# Designing a minibinder against an Rrf2 family regulator

The target is a bacterial transcriptional regulator of the Rrf2 family. Its binding site spans helices and neighbouring loops, where positively charged side chains border a hydrophobic patch.

Target sequence: MLVPPKKGQYALRAVYELAKRSGQGPTKISAIATAQAIPHRFLEVILHQLKGSGLVQSKRGFYGGYVLAKSPQEITVGDVLRYVHKDPPLTECVACISQQSCPFAGNCAFSVMWQKVKTAAFDIYDSTTLQDLLDDHMSAGMLNPVPVA

Starting binder, 92 residues: GESALEIVVRFVRRFFSEDDRRRIQRLLDNGDFDGLMDFLLRKFKEVQDSQGYEEEWRKLRDRLFDALVEINRMSKEEKKRFMEELREALSQ

Backbone model:
């Protein structure tokens, strides 16, 4: 699937915020929720899962919160998405117009093409680090739209 | 596909204990939407922690999360309708 389900999207937002603050100490869950527009109750579930992955750590105490467990250069978008969605796979035919009642039992004329699309998408996800997202956002923020005369 | 209501009903029917069913019934009777959402997400974490590798949970998990996000974004009126429909569906 080209765009991950909502859990994956929220997870990427959460780890992106932690990557942005890397080296600034732990980040409170409320700060992550506000910065990335994630409802607090869903963020709790996501961070709980991500702690089990070894991608984030929680720190206890008054100044506690969450940190990345590795540097932003060591974590890819693919790492996050595979952990959050490891079962079922991201590329199930759930988004297909036939949905769960496939008339071809998953052996349709388009399946090879969709597999190629999946492979291309994961090539991008696996070659994109959290640091790359930070760098790309900084570059995009410097590119203002040129007014059309 | 399955509606958000149907996904939540399946979650309750497959994974809730009798105590859980009594708790959710009280939340529905009181019209406590935020309490309902918090309880459903607490159960989500509990099932993921205890049965995360189970095939039935893995097939439901992501659709359930997405359904809960969709429900949380409903208007005040849609949330009231969802609560009534869920209460009715679980009383069967």
């Amino acid at each position: 699937m080209l765009v991950p389900p909502k859990k994956g999207q929220y997870a990427l937002r959460a780890v992106y915020e932690l990557a942005k603050r890397s080296g600034q100490g732990p980040t409170k869950i409320s700060a992550i929720a506000t910065a990335q527009a994630i409802p607090h109750r869903f963020l709790e579930v996501i961070l709980h899962q991500l702690k089990g992955s070894g991608l984030v750590q929680s720190k206890r105490g008054f100044y506690g919160g969450y940190v990345l467990a590795k540097s932003p250069q060591e974590i890819t978008v693919g790492d996050v998405l595979r952990y959050v969605h490891k079962d079922p796979p991201l590329t199930e035919c759930v988004a297909c117009i036939s949905q769960q009642s496939c008339p071809f039992a998953g052996n349709c004329a388009f399946s090879v093409m969709w597999q190629k699309v999946k492979t291309a998408a994961f090539d991008i996800y696996d070659s994109t680090t959290l640091q790359d997202l930070l760098d790309d956002h900084m570059s995009a923020g410097m590119l203002n739209p040129v007014p059309v005369a | 596909g399955e509606s958000a209501l149907e996904i939540v009903v399946r979650f309750v029917r497959r994974f809730f204990s009798e105590d859980d069913r009594r708790r959710i019934q009280r939340l529905l009777d009181n019209g406590d939407f935020d309490g309902l959402m918090d309880f459903l997400l607490r159960k989500f974490k509990e099932v993921q922690d205890s049965q995360g590798y189970e095939e039935e949970w893995r097939k439901l998990r992501d659709r359930l999360f997405d359904a809960l996000v969709e429900i949380n974004r409903m208007s005040k009126e849609e949330k009231k309708r969802f609560m009534e429909e869920l209460r009715e569906a679980l009383s069967q």

The binder's third and fourth helices cover target Tyr10, Phe42, Val45 and Ile46, with target Lys6, Lys7, Arg41 and Lys86 around them. All structures and binding effects here are computed and would need experimental confirmation. Each candidate carries mutations in the binder and is compared with the parent, the best design so far.

1. Binder Arg63 grazes target Gln100, and binder Leu68 rests against target Phe42. Do Arg63→Leu and Leu68→Ala loosen the binder's hold? Result: Yes, the predicted hold is much weaker. No reliable bound arrangement emerges. Alanine may be too small to cover target Phe42, though the two mutations cannot be judged separately.

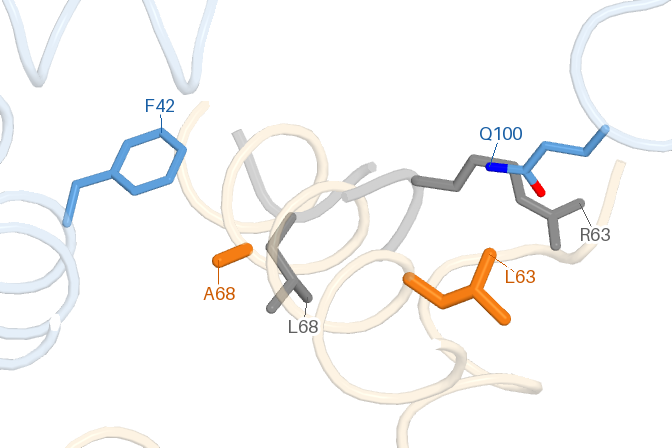
Leu68→Ala and Arg63→Leu are shown with target Phe42 and Gln100, with old side chains gray, new ones orange and target residues blue. Here and below, any dashes link polar atoms that lie close in one sampled model; a bond that most other predictions lack is treated as absent in the text.

2. Binder Gln48 has no lasting contact with the target. Should Gln48→Glu be considered a gain-of-binding mutation? Result: Yes, it gains predicted binding, and this candidate becomes the parent. The glutamate hydrogen-bonds to target Gln49 and forms a salt bridge with target Lys86. A negative charge probably suits this basic edge, even though binder Asp62 loses its bridge to target Lys7.

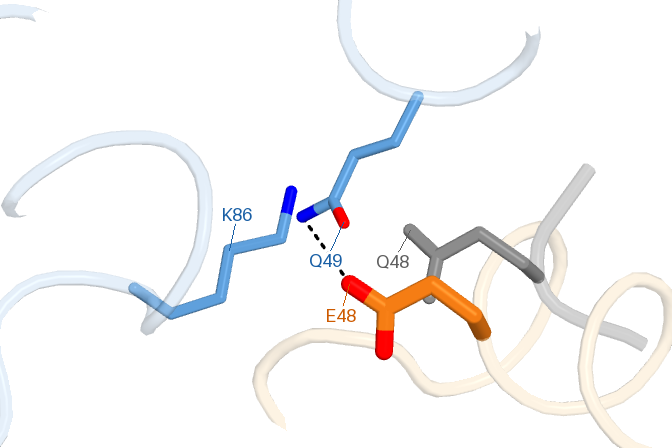
Gln48→Glu is shown with target Gln49 and Lys86.

3. Binder Phe44 lies against target Lys7 and Val45, and binder Tyr53, in a loop, against target Lys86. If we introduce Phe44→Met and Tyr53→Asp, should we expect improvement? Result: No, expect a decline. Neither new residue keeps a stable contact, and binder Glu48 loses both its partners. Losing aromatic packing at either position could be responsible.

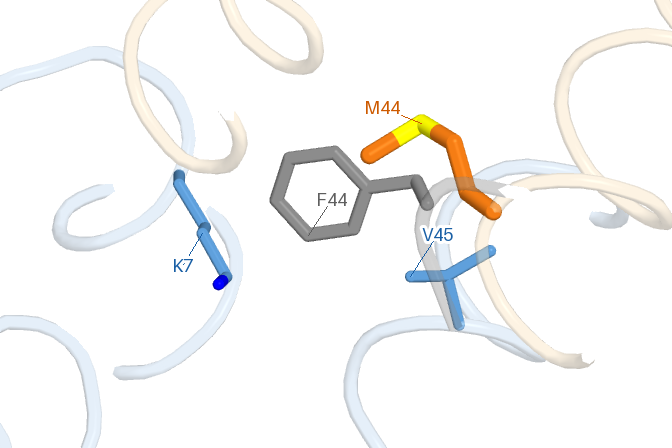
Phe44→Met is shown with target Lys7 and Val45.

4. Binder Arg73, in the fourth helix, hydrogen-bonds to target Tyr10. Is the binder improved by Arg73→Gly? Result: It appears not; predicted binding is about the same, so the parent stays. Glycine makes no lasting contact, suggesting that the hydrogen bond contributes little.

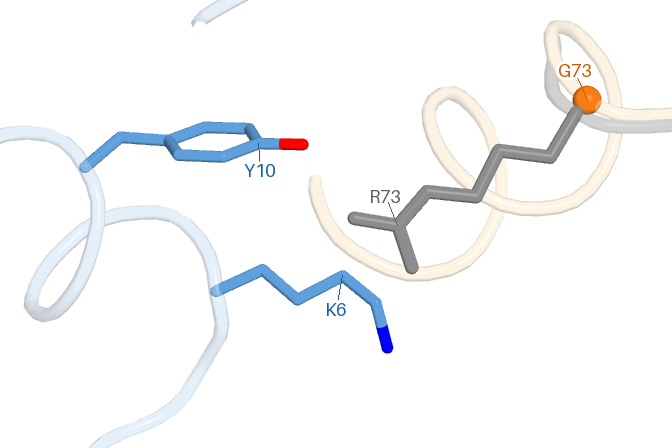
Arg73→Gly is shown with target Lys6 and Tyr10.

5. Binder Leu41, in the third helix, nestles among target Arg41, Phe42 and Val45. Does Leu41→Trp reduce the binder's hold? Result: Yes, the modelled hold falls sharply. The candidate cannot be placed on the target with confidence. Tryptophan is also hydrophobic, but its double ring is probably too bulky for this space.

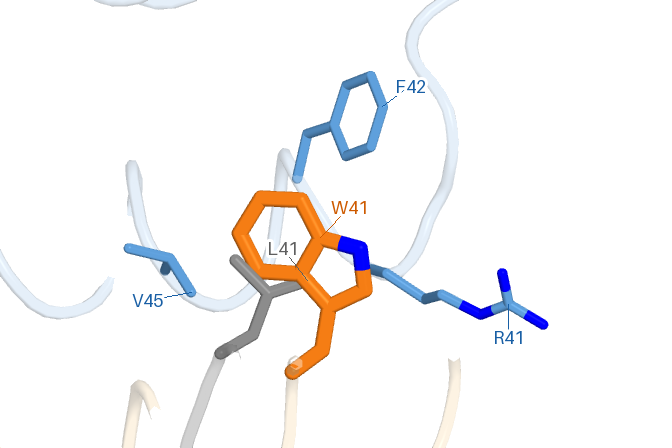
Leu41→Trp is shown with target Arg41, Phe42 and Val45.

6. Binder Leu68 touches target Phe42, while binder Val69 meets target Lys6, Tyr10 and Phe42. Do Leu68→Ile and Val69→Phe make a gain-of-binding variant? Result: No, the predicted loss is large. Both positions keep their partners, and the phenylalanine also reaches target Pro39, but binder Phe65 and Arg73 lose touch with target Tyr10. The added ring may displace its neighbours, or isoleucine's branching may fit the helix poorly.

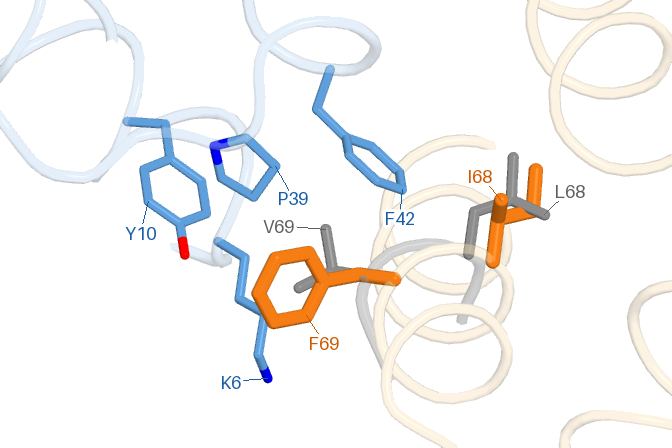
Val69→Phe and Leu68→Ile are shown with target Lys6, Tyr10, Pro39 and Phe42.

7. Binder Gly52, in a loop, brushes target Lys86. Binder Arg61 leans on that lysine and hydrogen-bonds to the backbone of target His85. With Gly52→Pro and Arg61→Ser, should we expect the binder to improve? Result: Yes, improvement is expected, and both mutations join the parent. Proline still only brushes target Lys86, while serine hydrogen-bonds to it. New salt bridges link binder Lys45 to target Glu44 and binder Glu48 to target Lys7. Proline may stiffen the loop, and removing arginine may ease repulsion from the target's lysines, but neither mutation can be credited alone.

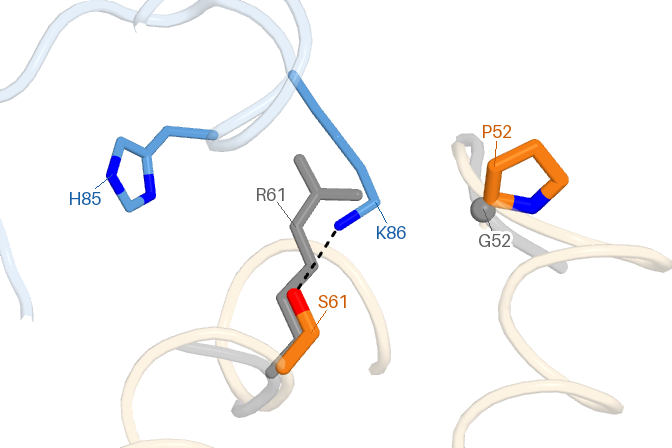
Arg61→Ser and Gly52→Pro are shown with target His85 and Lys86.

8. The ring of binder Phe44 sits against target Lys7 and Val45. Is the binder improved by Phe44→Tyr? Result: It appears not; computed binding hardly changes, and the parent is kept. Tyrosine preserves the packing and hydrogen-bonds to target Lys7, while binder Glu48 loses its bridge to that lysine. The gain and loss may cancel.

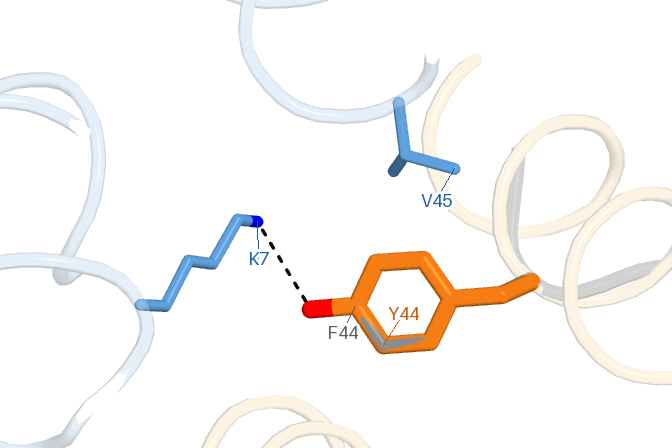
Phe44→Tyr is shown with target Lys7 and Val45.

9. Binder Leu41 contacts target Arg41, Phe42 and Val45. Binder Asp62 touches target Pro5 and hydrogen-bonds to target His85. Do Leu41→Lys and Asp62→Gln weaken the hold? Result: Yes, the predicted hold is greatly reduced. There is no dependable model of this complex. Burying a positive charge beside target Arg41 is a plausible cause, although the glutamine may contribute.

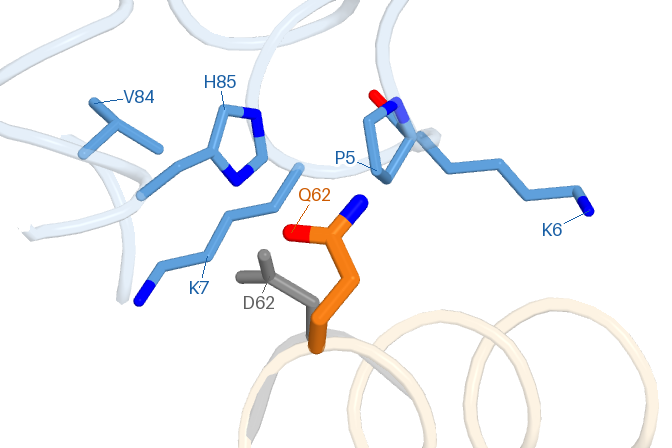
Asp62→Gln is laid onto the earlier design's pose, with target Pro5, Lys6, Lys7, Val84 and His85.

10. Binder Phe44 meets target Lys7 and Val45, while binder Asn72 hydrogen-bonds to target Arg41 and touches target Phe42. Should Phe44→Tyr with Asn72→Glu count as a gain of binding? Result: No, the predicted effect is neutral, and neither is carried forward. Tyrosine behaves as before, and glutamate forms a salt bridge with target Arg41 while staying against target Phe42. Binder Asp34 and Asp38 already pair with that arginine, so another acid may add little.

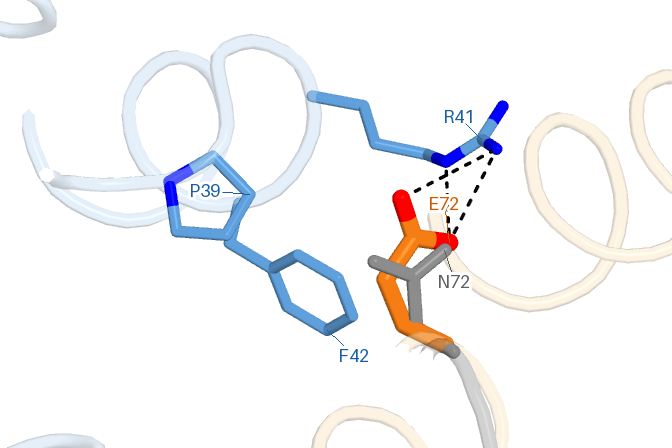
Asn72→Glu is shown with target Pro39, Arg41 and Phe42.

11. In the parent, binder Arg73 still hydrogen-bonds to target Tyr10. If we reverse its charge with Arg73→Glu, should we expect improvement? Result: No, expect no meaningful change, so the parent stands. Glutamate only skims target Lys6 and Tyr10. Together with the glycine candidate, this suggests a tolerant position.

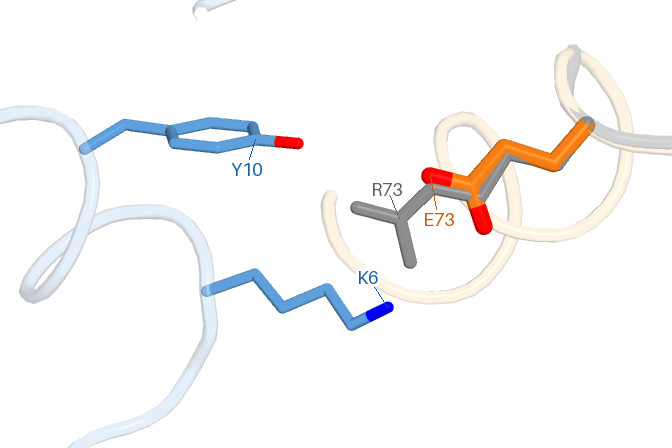
Arg73→Glu is shown with target Lys6 and Tyr10.

12. Binder Met37 lies along target Arg41. Binder Glu48 bridges target Lys7 and Lys86 and hydrogen-bonds to target Gln49. Do Met37→Glu and Glu48→Ser loosen the hold? Result: Yes, the computed hold is reduced. Serine keeps the hydrogen bond but neither salt bridge, and binder Glu37 scarcely reaches target Arg41 and Phe42. The lost charge pairing, the lost methionine packing or both could explain the decline.

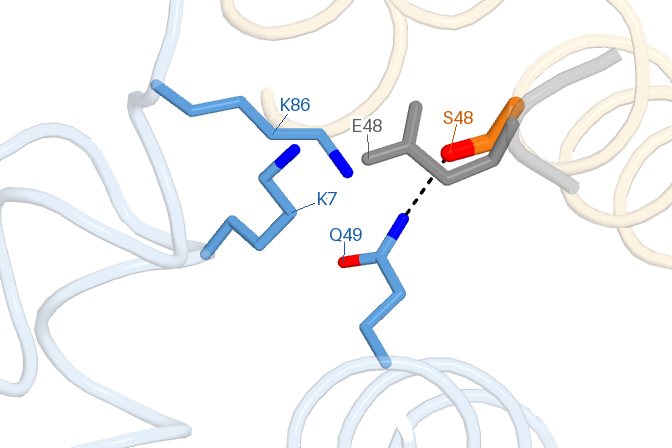
Glu48→Ser is shown with target Lys7, Gln49 and Lys86.

13. Binder Asp62 sits against target Pro5 and His85, hydrogen-bonding to the latter. Is Asp62→Arg a gain-of-binding mutation? Result: No, it loses predicted binding. Arginine leaves those partners for a salt bridge with target Asp87, and binder Ser61 loses its bond to target Lys86. A long, positive side chain probably suits this lysine-rich region less well than a short acid.

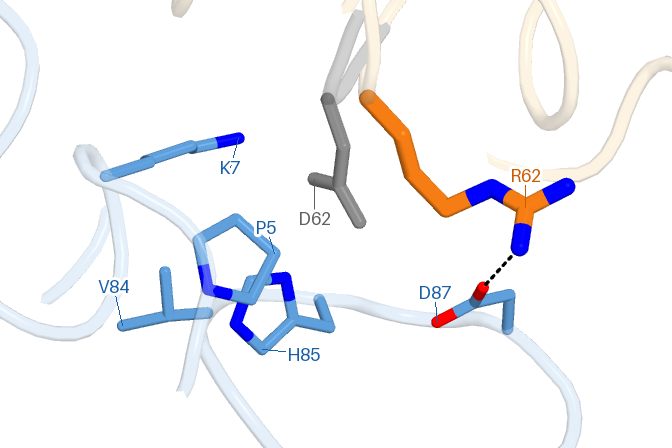
Asp62→Arg is shown with target Pro5, Lys7, Val84, His85 and Asp87.

14. Binder Trp57 makes only glancing contact with target Lys86, while binder Asn72 engages target Arg41 and Phe42. Is the binder improved by Trp57→Arg and Asn72→Gln? Result: It appears not; predicted binding worsens. Glutamine keeps the asparagine's contacts, and arginine finds no stable partner. These local contacts explain little, but elsewhere binder Lys45 and Ser61 lose their polar links to target Glu44 and Lys86. Tryptophan may help support the binder's shape, though its role is not isolated here.

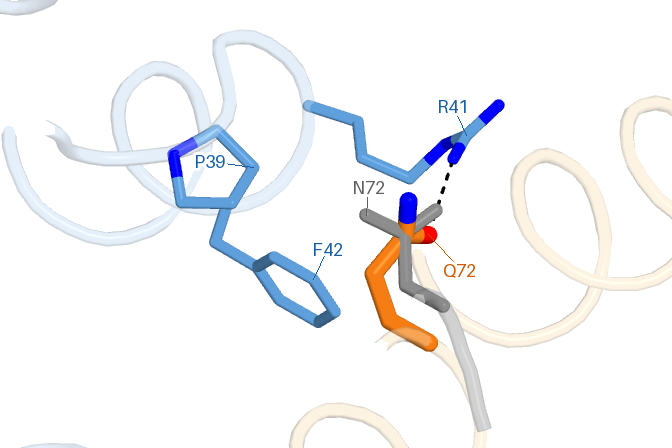
Asn72→Gln is shown with target Pro39, Arg41 and Phe42.

15. Binder Phe44 presses its ring against target Lys7 and Val45. If we introduce Phe44→Gln, should we expect improvement? Result: No, expect a decline. Glutamine hardly reaches either residue, and binder Lys45 and Glu48 lose their bridges to target Glu44 and Lys7, respectively. Since tyrosine preserves the packing and the methionine candidate loses it, an aromatic ring seems to fit best.

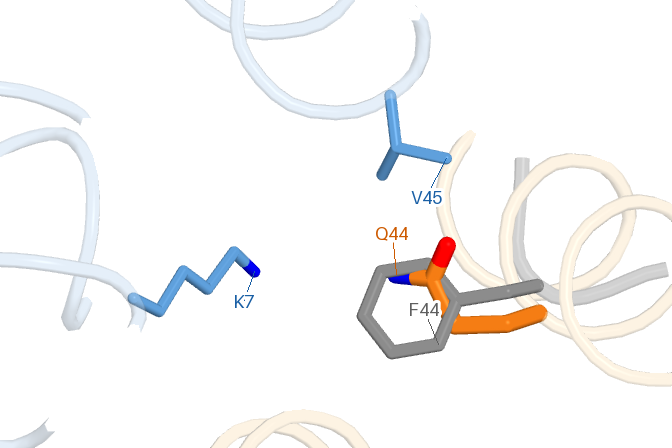
Phe44→Gln is shown with target Lys7 and Val45.

The best design overall is candidate 7, which carries Gln48→Glu, Gly52→Pro and Arg61→Ser. It is predicted to bind far better than the starting binder, and its interface is modelled with confidence.

Final sequence: GESALEIVVRFVRRFFSEDDRRRIQRLLDNGDFDGLMDFLLRKFKEVEDSQPYEEEWRKLSDRLFDALVEINRMSKEEKKRFMEELREALSQ

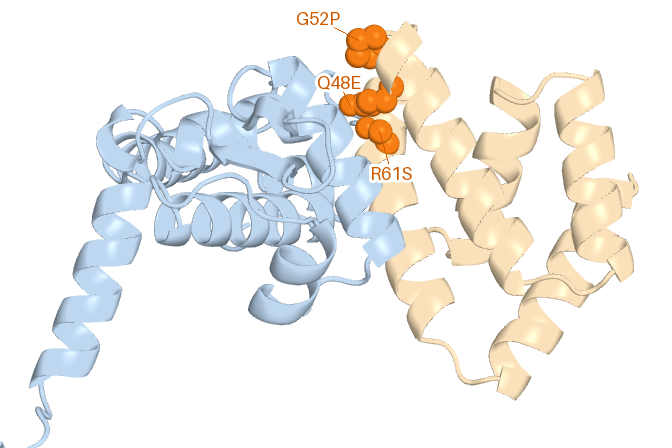
The whole final complex is shown with the target pale blue, the binder pale orange and the side chains that differ from the start as orange spheres.

The predictions favor a closely fitted hydrophobic centre. This means leucine at binder position 41, an aromatic ring at 44, and binder Leu68 and Val69 against target Phe42. Binder Phe65 also spans this patch, although no candidate mutates it.

Around that centre, they favor acidic and small polar side chains. Binder Glu48 pairs with target Lys7 and Lys86, binder Asp62 meets target His85, and binder Pro52 and Ser61 help when introduced together. Binder Asp34 and Asp38, also never mutated, pair with target Arg41. Binder position 73 tolerates change, and 72 accepts glutamate without a gain.

The predictions argue against extra bulk or charge in the centre, against removing the ring at binder position 44, and against arginine at 62, even when such a change creates a new contact.